# Substitutions in a nanobody modelled against a thioredoxin-like domain

The target was a thioredoxin-like fold domain-containing protein from a Sphingomonadales bacterium.

Target sequence: MPIESPKQKLYIELITGSSCPACVTIKERLKTIIDELNPEQINFQEIDVLEEIDYAVELGVINTPAIVLNGKLAFSAVPSLKKLRNTLQDYLK

Starting nanobody (VHH), numbered sequentially along the chain: QVQLVESGGGLVQAGGSLRLSCAVSGRSVSYLTVGWFRQAPGKEREFVAGIVLKLGSSYVADSAKGRFTISRDNAKNSVYLQMDSLKPEDTALYYCAAGYGLIDPSGIRAEDMKYWGQGTQVTVSS

Backbone model:
Amino acid sequence: MPIESPKQKLYIELITGSSCPACVTIKERLKTIIDELNPEQINFQEIDVLEEIDYAVELGVINTPAIVLNGKLAFSAVPSLKKLRNTLQDYLK
Amino acid sequence: QVQLVESGGGLVQAGGSLRLSCAVSGRSVSYLTVGWFRQAPGKEREFVAGIVLKLGSSYVADSAKGRFTISRDNAKNSVYLQMDSLKPEDTALYYCAAGYGLIDPSGIRAEDMKYWGQGTQVTVSS
Repeated sequence: MPIESPKQKLYIELITGSSCPACVTIKERLKTIIDELNPEQINFQEIDVLEEIDYAVELGVINTPAIVLNGKLAFSAVPSLKKLRNTLQDYLK
Repeated sequence: QVQLVESGGGLVQAGGSLRLSCAVSGRSVSYLTVGWFRQAPGKEREFVAGIVLKLGSSYVADSAKGRFTISRDNAKNSVYLQMDSLKPEDTALYYCAAGYGLIDPSGIRAEDMKYWGQGTQVTVSS
């Protein structure tokens, strides 16, 4: 496994479910924004809600897609591209 | 459902060492942050050390820094607290505890922990 950068500041977890078209859209938006900002400082993982249901429930995930930033639920609905970008940028400051 | 089982406590002379183990079982256990807490009679429970299982980052409280080391074995879903240079004031019931949503181990508090073991006694004689 590759060694993560010592400067990693943002851990993004996208909580997805089966048959989730919005999950496909938000995943592509996240990948684009990560490349725009600073991929060396960002770790991105996709998490299947059914495989990790106890984790998802503890974080307060009610529906998918959900975006978890640094261990805390940040978006329970698909945010606008602008809001998503601004929020991620703030975590990197 | 997460279960935590501590082991490794006992009686030891001052200056000695003990290694505590916390076996973690259940679902989604690799996403847990695990902490060791201790409670001496008549005192509040205090944080000793913590580790974020998926990241490996850890923190040891100032009272134990330099003497205690926390580590993990993700293949065995186990967390270890190596306690060296033990002092009588380290005498306490030691608990492992776990919670989700904590990626900074220096910010761990007992209130953040959802799952608790039954504890293992450490007694340090002079």

All structures and effects described here were derived by comparing computed models of the complex, and none was measured.

## The CDR loops and the target's strands

The first step combined L102F and G107L in CDR3, and was predicted to give a better binder than the starting design, which could not be placed reliably on the target. F102 lay against target strand residues Y11, E13 and Q45, and its backbone formed hydrogen bonds with E13 and the backbone of G71. L107 only grazed target N70. A broad aromatic ring plausibly suited the strand surface, although neither substitution was tested alone. The pair was carried forward as the current lead.

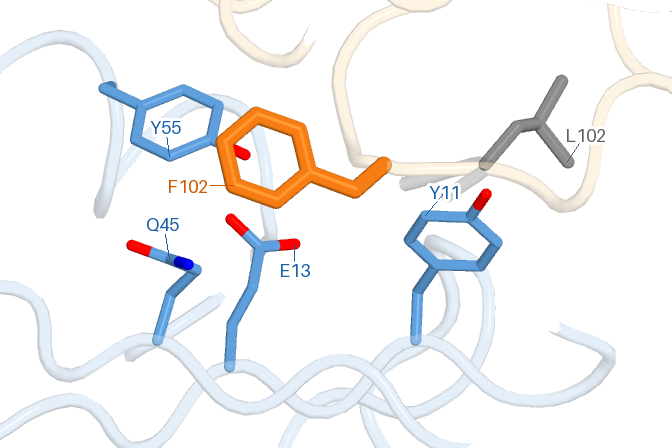
L102F beside target Y11, E13, Q45 and Y55, with the old binder laid onto the new pose; in close-ups the old side chain is gray, the new one orange and the target's residues blue. Dashes in these pictures mark polar contacts in a single prediction; the description keeps to bonds found in a majority of the models.

With V52I in CDR2, predicted binding was weaker than for the current lead. Neither valine nor isoleucine held a steady contact, but the binder shifted. Its S57 lost both packing and a hydrogen bond with target Y11, and its hydrogen bond to target E52 passed from Y31 to S28. New contacts with target I47 and E58 apparently did not compensate, and the substitution was dropped.

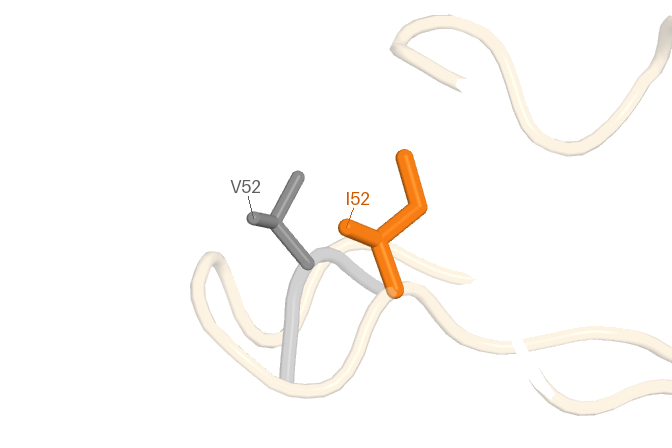
V52I, with no target residue close enough to be drawn.

The computed effect of S28N in CDR1 with G101R in CDR3 was strongly detrimental. S28 had lain at the edge of target D54 and Y55, while G101 had brushed E13, Y55, L59 and G71. The variant had no dependable placement and was discarded. A glycine bordered by so much of the target may have left little room for arginine, though S28N could also have contributed.

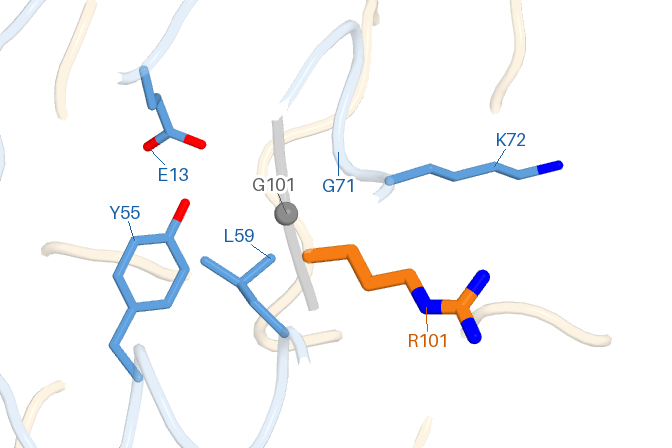
G101R with target E13, Y55, L59, G71 and K72.

If Y59K in CDR2 and Y100S in CDR3 were made, the model indicated, binding would be severely compromised. Binder Y59 had made no steady contact, whereas Y100 had rested on Y55 and E58 of the target helix. The variant could not be positioned with confidence. Loss of the ring at 100 was the more obvious suspect, since serine covers little surface, but it was not isolated. The current lead stood.

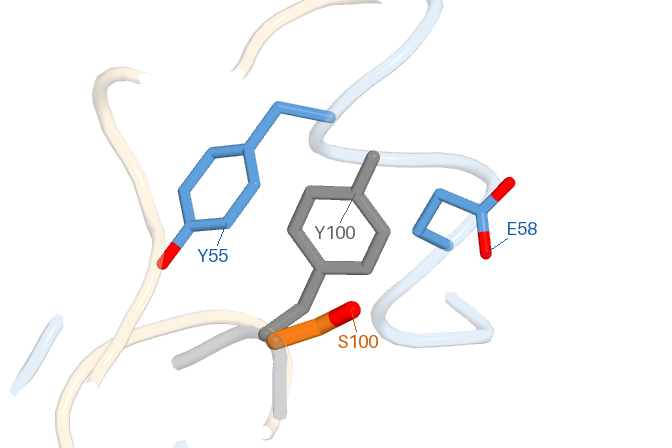
Y100S near target Y55 and E58, with the variant laid onto the earlier design's pose.

## The helix and the loop around target K9

With R27H in CDR1, V52I in CDR2 and D104N in CDR3, predicted affinity improved greatly over the current lead. R27 had only skimmed target D54, whereas H27 lay against it and formed a hydrogen bond with E58. N104 kept the aspartate's contacts with target K9 and Y11 and added a hydrogen bond to the K9 backbone, perhaps because an amide can donate one where a carboxylate cannot. I52 now reached Y11, while binder Y31 and L55 gained contacts with target I47 and Q45, respectively.

Because V52I alone had been unfavorable, it either depended on its partners or was outweighed by them. All three substitutions entered the current lead.

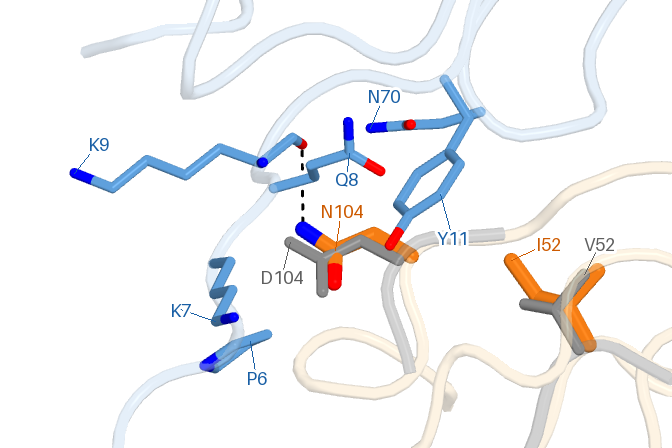
D104N and V52I with target P6, K7, Q8, K9, Y11 and N70.

Were the binder to undergo Y100L, N104F and D112E, all in CDR3, its complex was predicted to form much less readily. L100 touched target E58 and L59 but no longer Y55. F104 spread over target Q8, K9 and Y11, yet could not reproduce the hydrogen bond to the K9 backbone. E112 lost the aspartate's faint contact with target K72. Elsewhere, binder S28 and Y115 gained hydrogen bonds, while Y31 lost its bond to target E52 and S57 its packing against Y11. Hydrophobic surface seemed a poor replacement for these specific interactions, and the set was rejected.

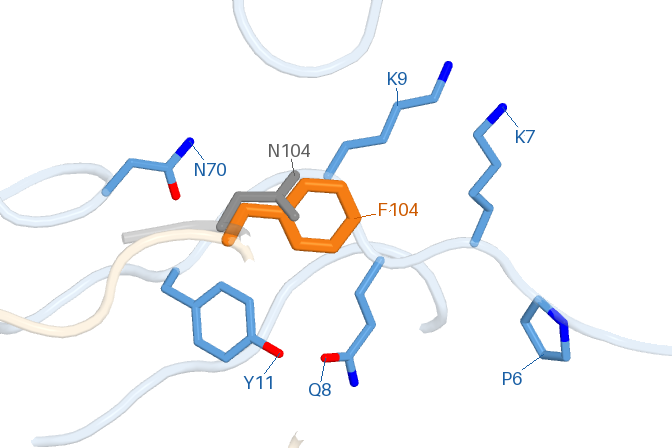
N104F with target P6, K7, Q8, K9, Y11 and N70.

## CDR3 and its surroundings

Against the current lead, Y100N, F102K and P105M in CDR3 were predicted to leave a far poorer binder. They removed the ring on the target helix, the ring on the strands and a proline that had rested on target Y11. No reliable complex emerged. Exchanging aromatic surfaces for polar side chains, while also loosening the loop, offered several possible causes. None of the substitutions was kept.

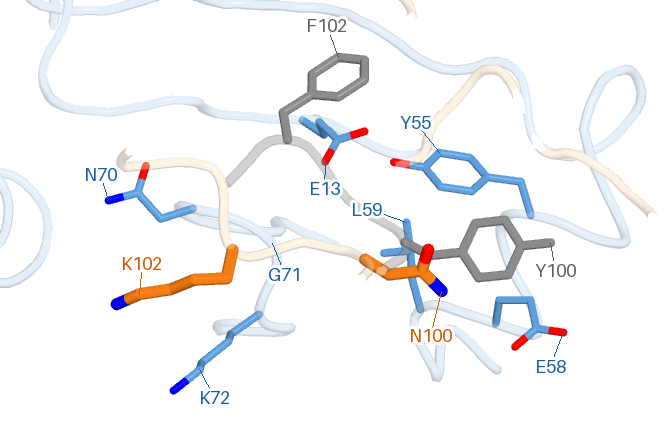
F102K and Y100N near target E13, Y55, E58, L59, N70, G71 and K72, with the variant laid onto the earlier design's pose.

With Y31D in CDR1 and F102L and L107W in CDR3, modelled binding was much weaker, and the binder's position became uncertain. Y31 had contacted target I47, E52 and Y55 and formed a hydrogen bond with E52, so an aspartate there might have met repulsion. F102L restored the starting leucine on the strands, and L107W added bulk where contact with target N70 had been slight. The current lead was unchanged.

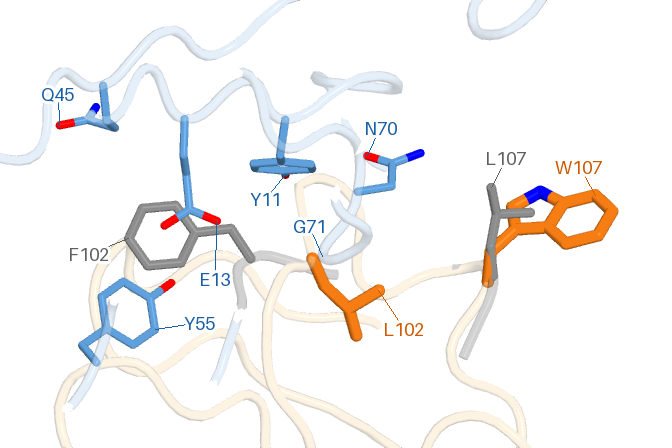
F102L and L107W near target Y11, E13, Q45, Y55, N70 and G71, with the variant laid onto the earlier design's pose.

The predicted effect of G99L in CDR3 was favorable. Neither residue touched the target steadily, but binder I103 now settled against target N70 and G71, and the backbone of N104 formed a hydrogen bond with N70. A close approach between the positive charges of binder R109 and target K72 disappeared, as did the contact of Y31 with target I47. Leucine probably acted indirectly, by restricting or reshaping the loop where glycine had allowed freedom. G99L joined the current lead.

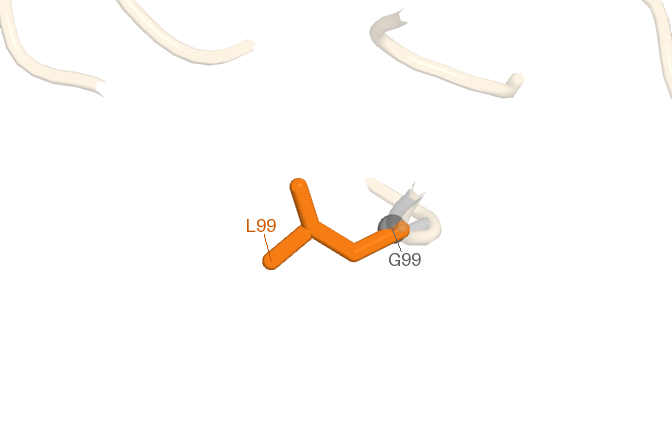
G99L, with no target residue near enough to be drawn.

If Y115F were made at the end of CDR3, binding was expected to be essentially untouched. The tyrosine had made only glancing contact with target E58, and phenylalanine made no steady contact. Binder H27, L55 and P105 lost packing against target E58, Q45 and Y11, respectively, without evident cost. The hydroxyl therefore appeared dispensable, but with no gain the current lead kept Y115.

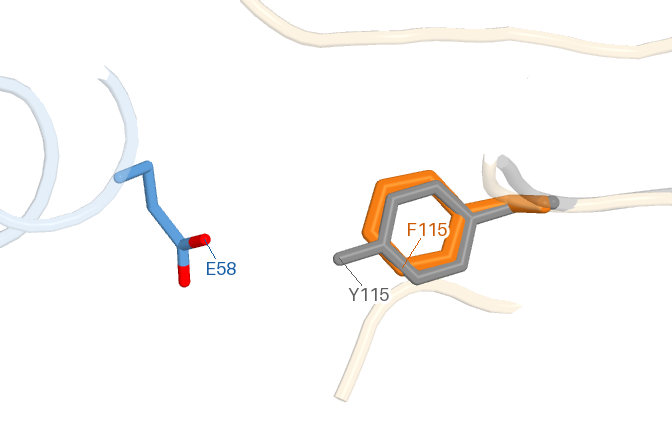
Y115F with target E58.

## CDR2 and target Y11

After S57R in CDR2 with Y100F and K114H in CDR3, predicted affinity was greatly diminished. F100 preserved the contacts with target Y55 and E58, but R57 lost the serine's hydrogen bond and packing with Y11. The binder shifted, and position 114 moved from the fringe of target E58 to that of N70 and G71. Binder L55, N104 and P105 also lost contacts with Q45, N70 and Y11, respectively. Arginine may have been too long for the serine's place, though the causes could not be separated. The variant was set aside.

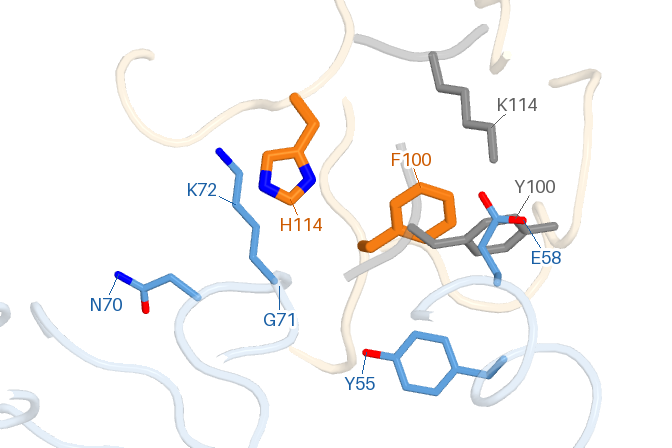
Y100F and K114H with target Y55, E58, N70, G71 and K72.

With H27R in CDR1 and L55G in CDR2, the complex was predicted to form far less readily. R27 made a salt bridge with target D54 but gave up the histidine's packing and hydrogen bond with E58. G55, having no side chain, lost the leucine's contacts with target Y11 and Q45. Binder S57 and P105 also ceased to rest on Y11, and N104 lost its bond to N70, suggesting a wider loosening over the strands. Neither substitution was adopted.

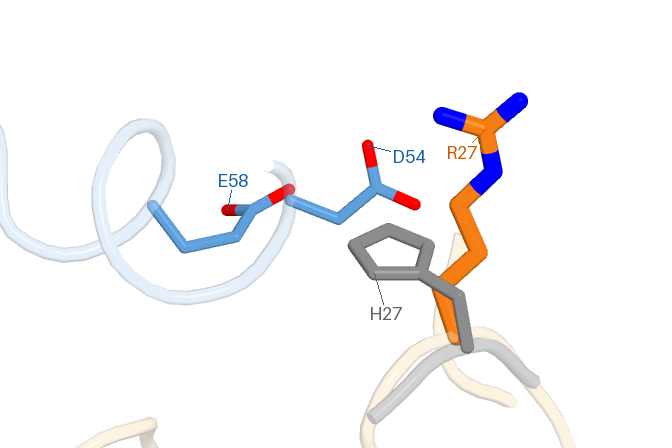
H27R with target D54 and E58.

## CDR1 and CDR3 across the helix and strands

Y31R in CDR1, L53R in CDR2 and F102Y in CDR3 were together predicted to give a much poorer binder, for which the model found no trustworthy position. Y31 had contacted target E52 and Y55, F102 had covered the strands, and L53 had held no steady contact. Arginine might have been expected to suit the acidic E52, and tyrosine retained the ring at 102, so simple chemistry did not single out a cause. The current lead remained.

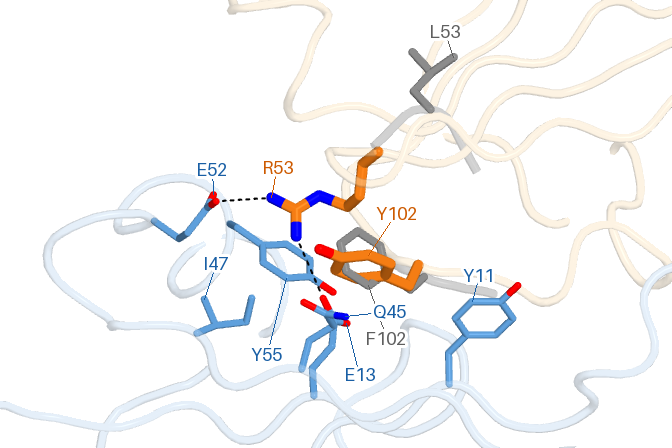
F102Y and L53R with target Y11, E13, Q45, I47, E52 and Y55.

With Y31N in CDR1 and N104K in CDR3, computed binding was far weaker. N31 kept the hydrogen bond to target E52 and the contact with Y55, but no longer packed against E52. K104 still lay along target K9 and Y11, yet the hydrogen bonds to K9 and N70 were gone, and its positive charge may have suited this lysine-bearing loop poorly. Binder H27 also lost its hold on target E58, and I103 its contact with N70. The pair was discarded.

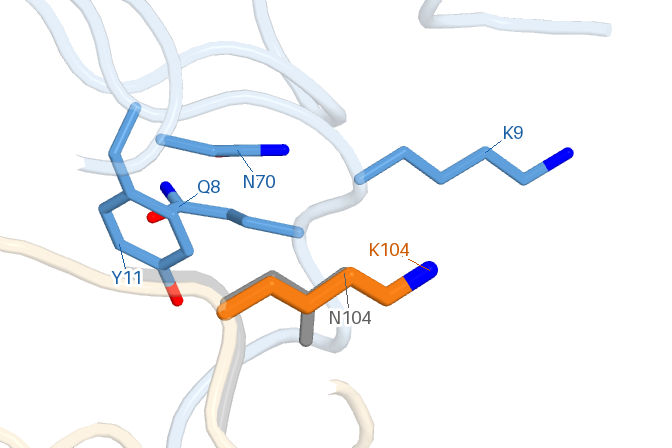
N104K with target Q8, K9, Y11 and N70.

The modelled effect of Y100R and I103V in CDR3 was strongly detrimental. R100 stayed against target Y55 and E58 and added a salt bridge with E58, while the shorter V103 retained target N70 but lost G71. Binder H27 left E58 for a hydrogen bond with D54, Y115 bonded to E58, and N104 lost its bond to N70. Arginine may have competed with histidine for the glutamate, so that the salt bridge displaced an existing interaction. The current lead was retained.

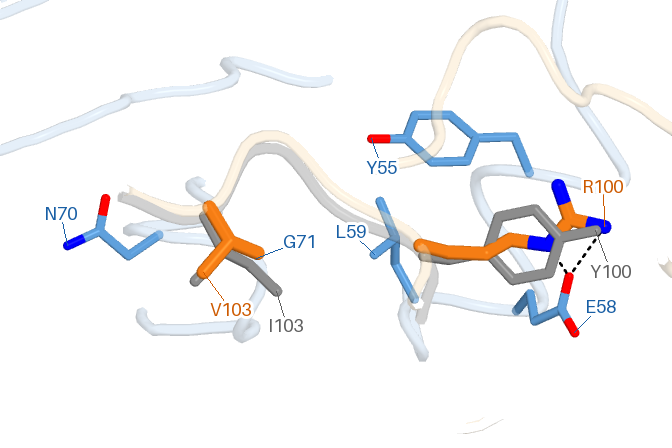
Y100R and I103V with target Y55, E58, L59, N70 and G71.

If H27R and N104D restored the starting residues in CDR1 and CDR3, binding was predicted to be compromised. R27 and D104 formed salt bridges with target D54 and K7, respectively, and D104 still touched Y11. However, the hydrogen bonds to target E58, K9 and N70 were lost. Exposed salt bridges compete with water and may have been worth less than the bonds they replaced. The result supported H27 and N104 as a pair, and both stayed.

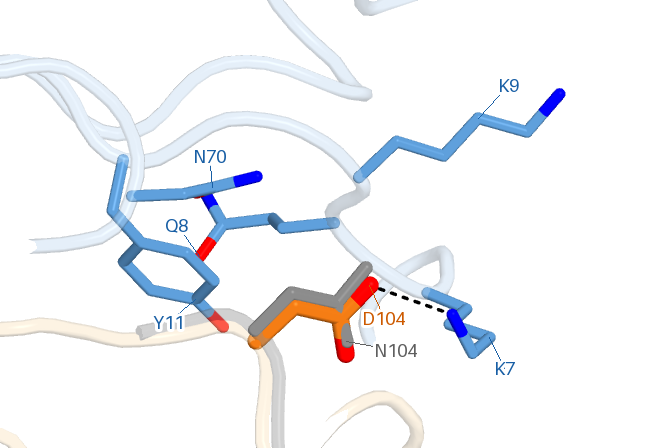
N104D with target K7, Q8, K9, Y11 and N70.

Following Y31I in CDR1 and F102T in CDR3, predicted affinity fell far below that of the current lead, and the binder could not be placed reliably. Isoleucine lacked the hydroxyl with which Y31 could bond to target E52, and threonine offered much less surface to target Y11, E13 and Q45. Either loss could have contributed, and the pair was rejected.

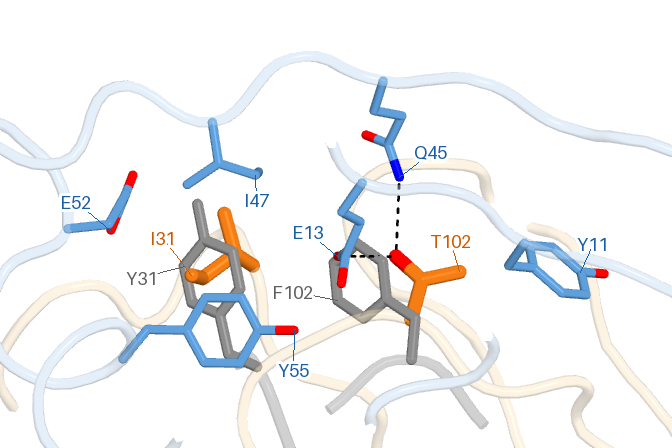
F102T and Y31I with target Y11, E13, Q45, I47, E52 and Y55.

## The interface as a whole

The best design carried R27H, V52I, G99L, L102F, D104N and G107L. It was predicted to bind far better than the starting nanobody, with a confidently modelled interface.

Final sequence: QVQLVESGGGLVQAGGSLRLSCAVSGHSVSYLTVGWFRQAPGKEREFVAGIILKLGSSYVADSAKGRFTISRDNAKNSVYLQMDSLKPEDTALYYCAALYGFINPSLIRAEDMKYWGQGTQVTVSS

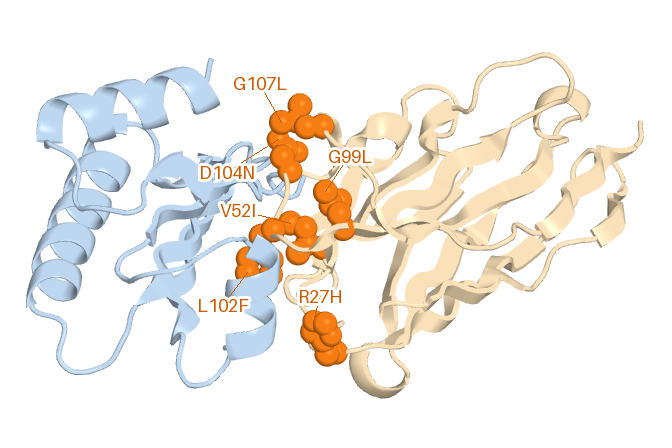
The whole final complex, with the target pale blue, the binder pale orange and side chains that differ from the start shown as orange spheres.

On the target's strands, the predictions favored phenylalanine at binder position 102, with Y11 further enclosed by the hydrophobic I52, L55 and P105 and the small hydrogen-bonding S57. At the neighbouring target loops, they favored a neutral amide at 104 to bond with the K9 backbone and isoleucine at 103 against N70 and G71, apparently helped indirectly by leucine at 99. Around the target helix, they favored rings: H27 at D54 and E58, Y31 at E52 and Y55, and Y100 at Y55 and E58.

The predictions disfavored variants that stripped away these rings, put arginine at 57 or 101, or traded the hydrogen bonds of H27 and N104 for salt bridges or hydrophobic bulk. Most such substitutions were made in combination, so the evidence supported this arrangement as a whole more firmly than any single residue in it.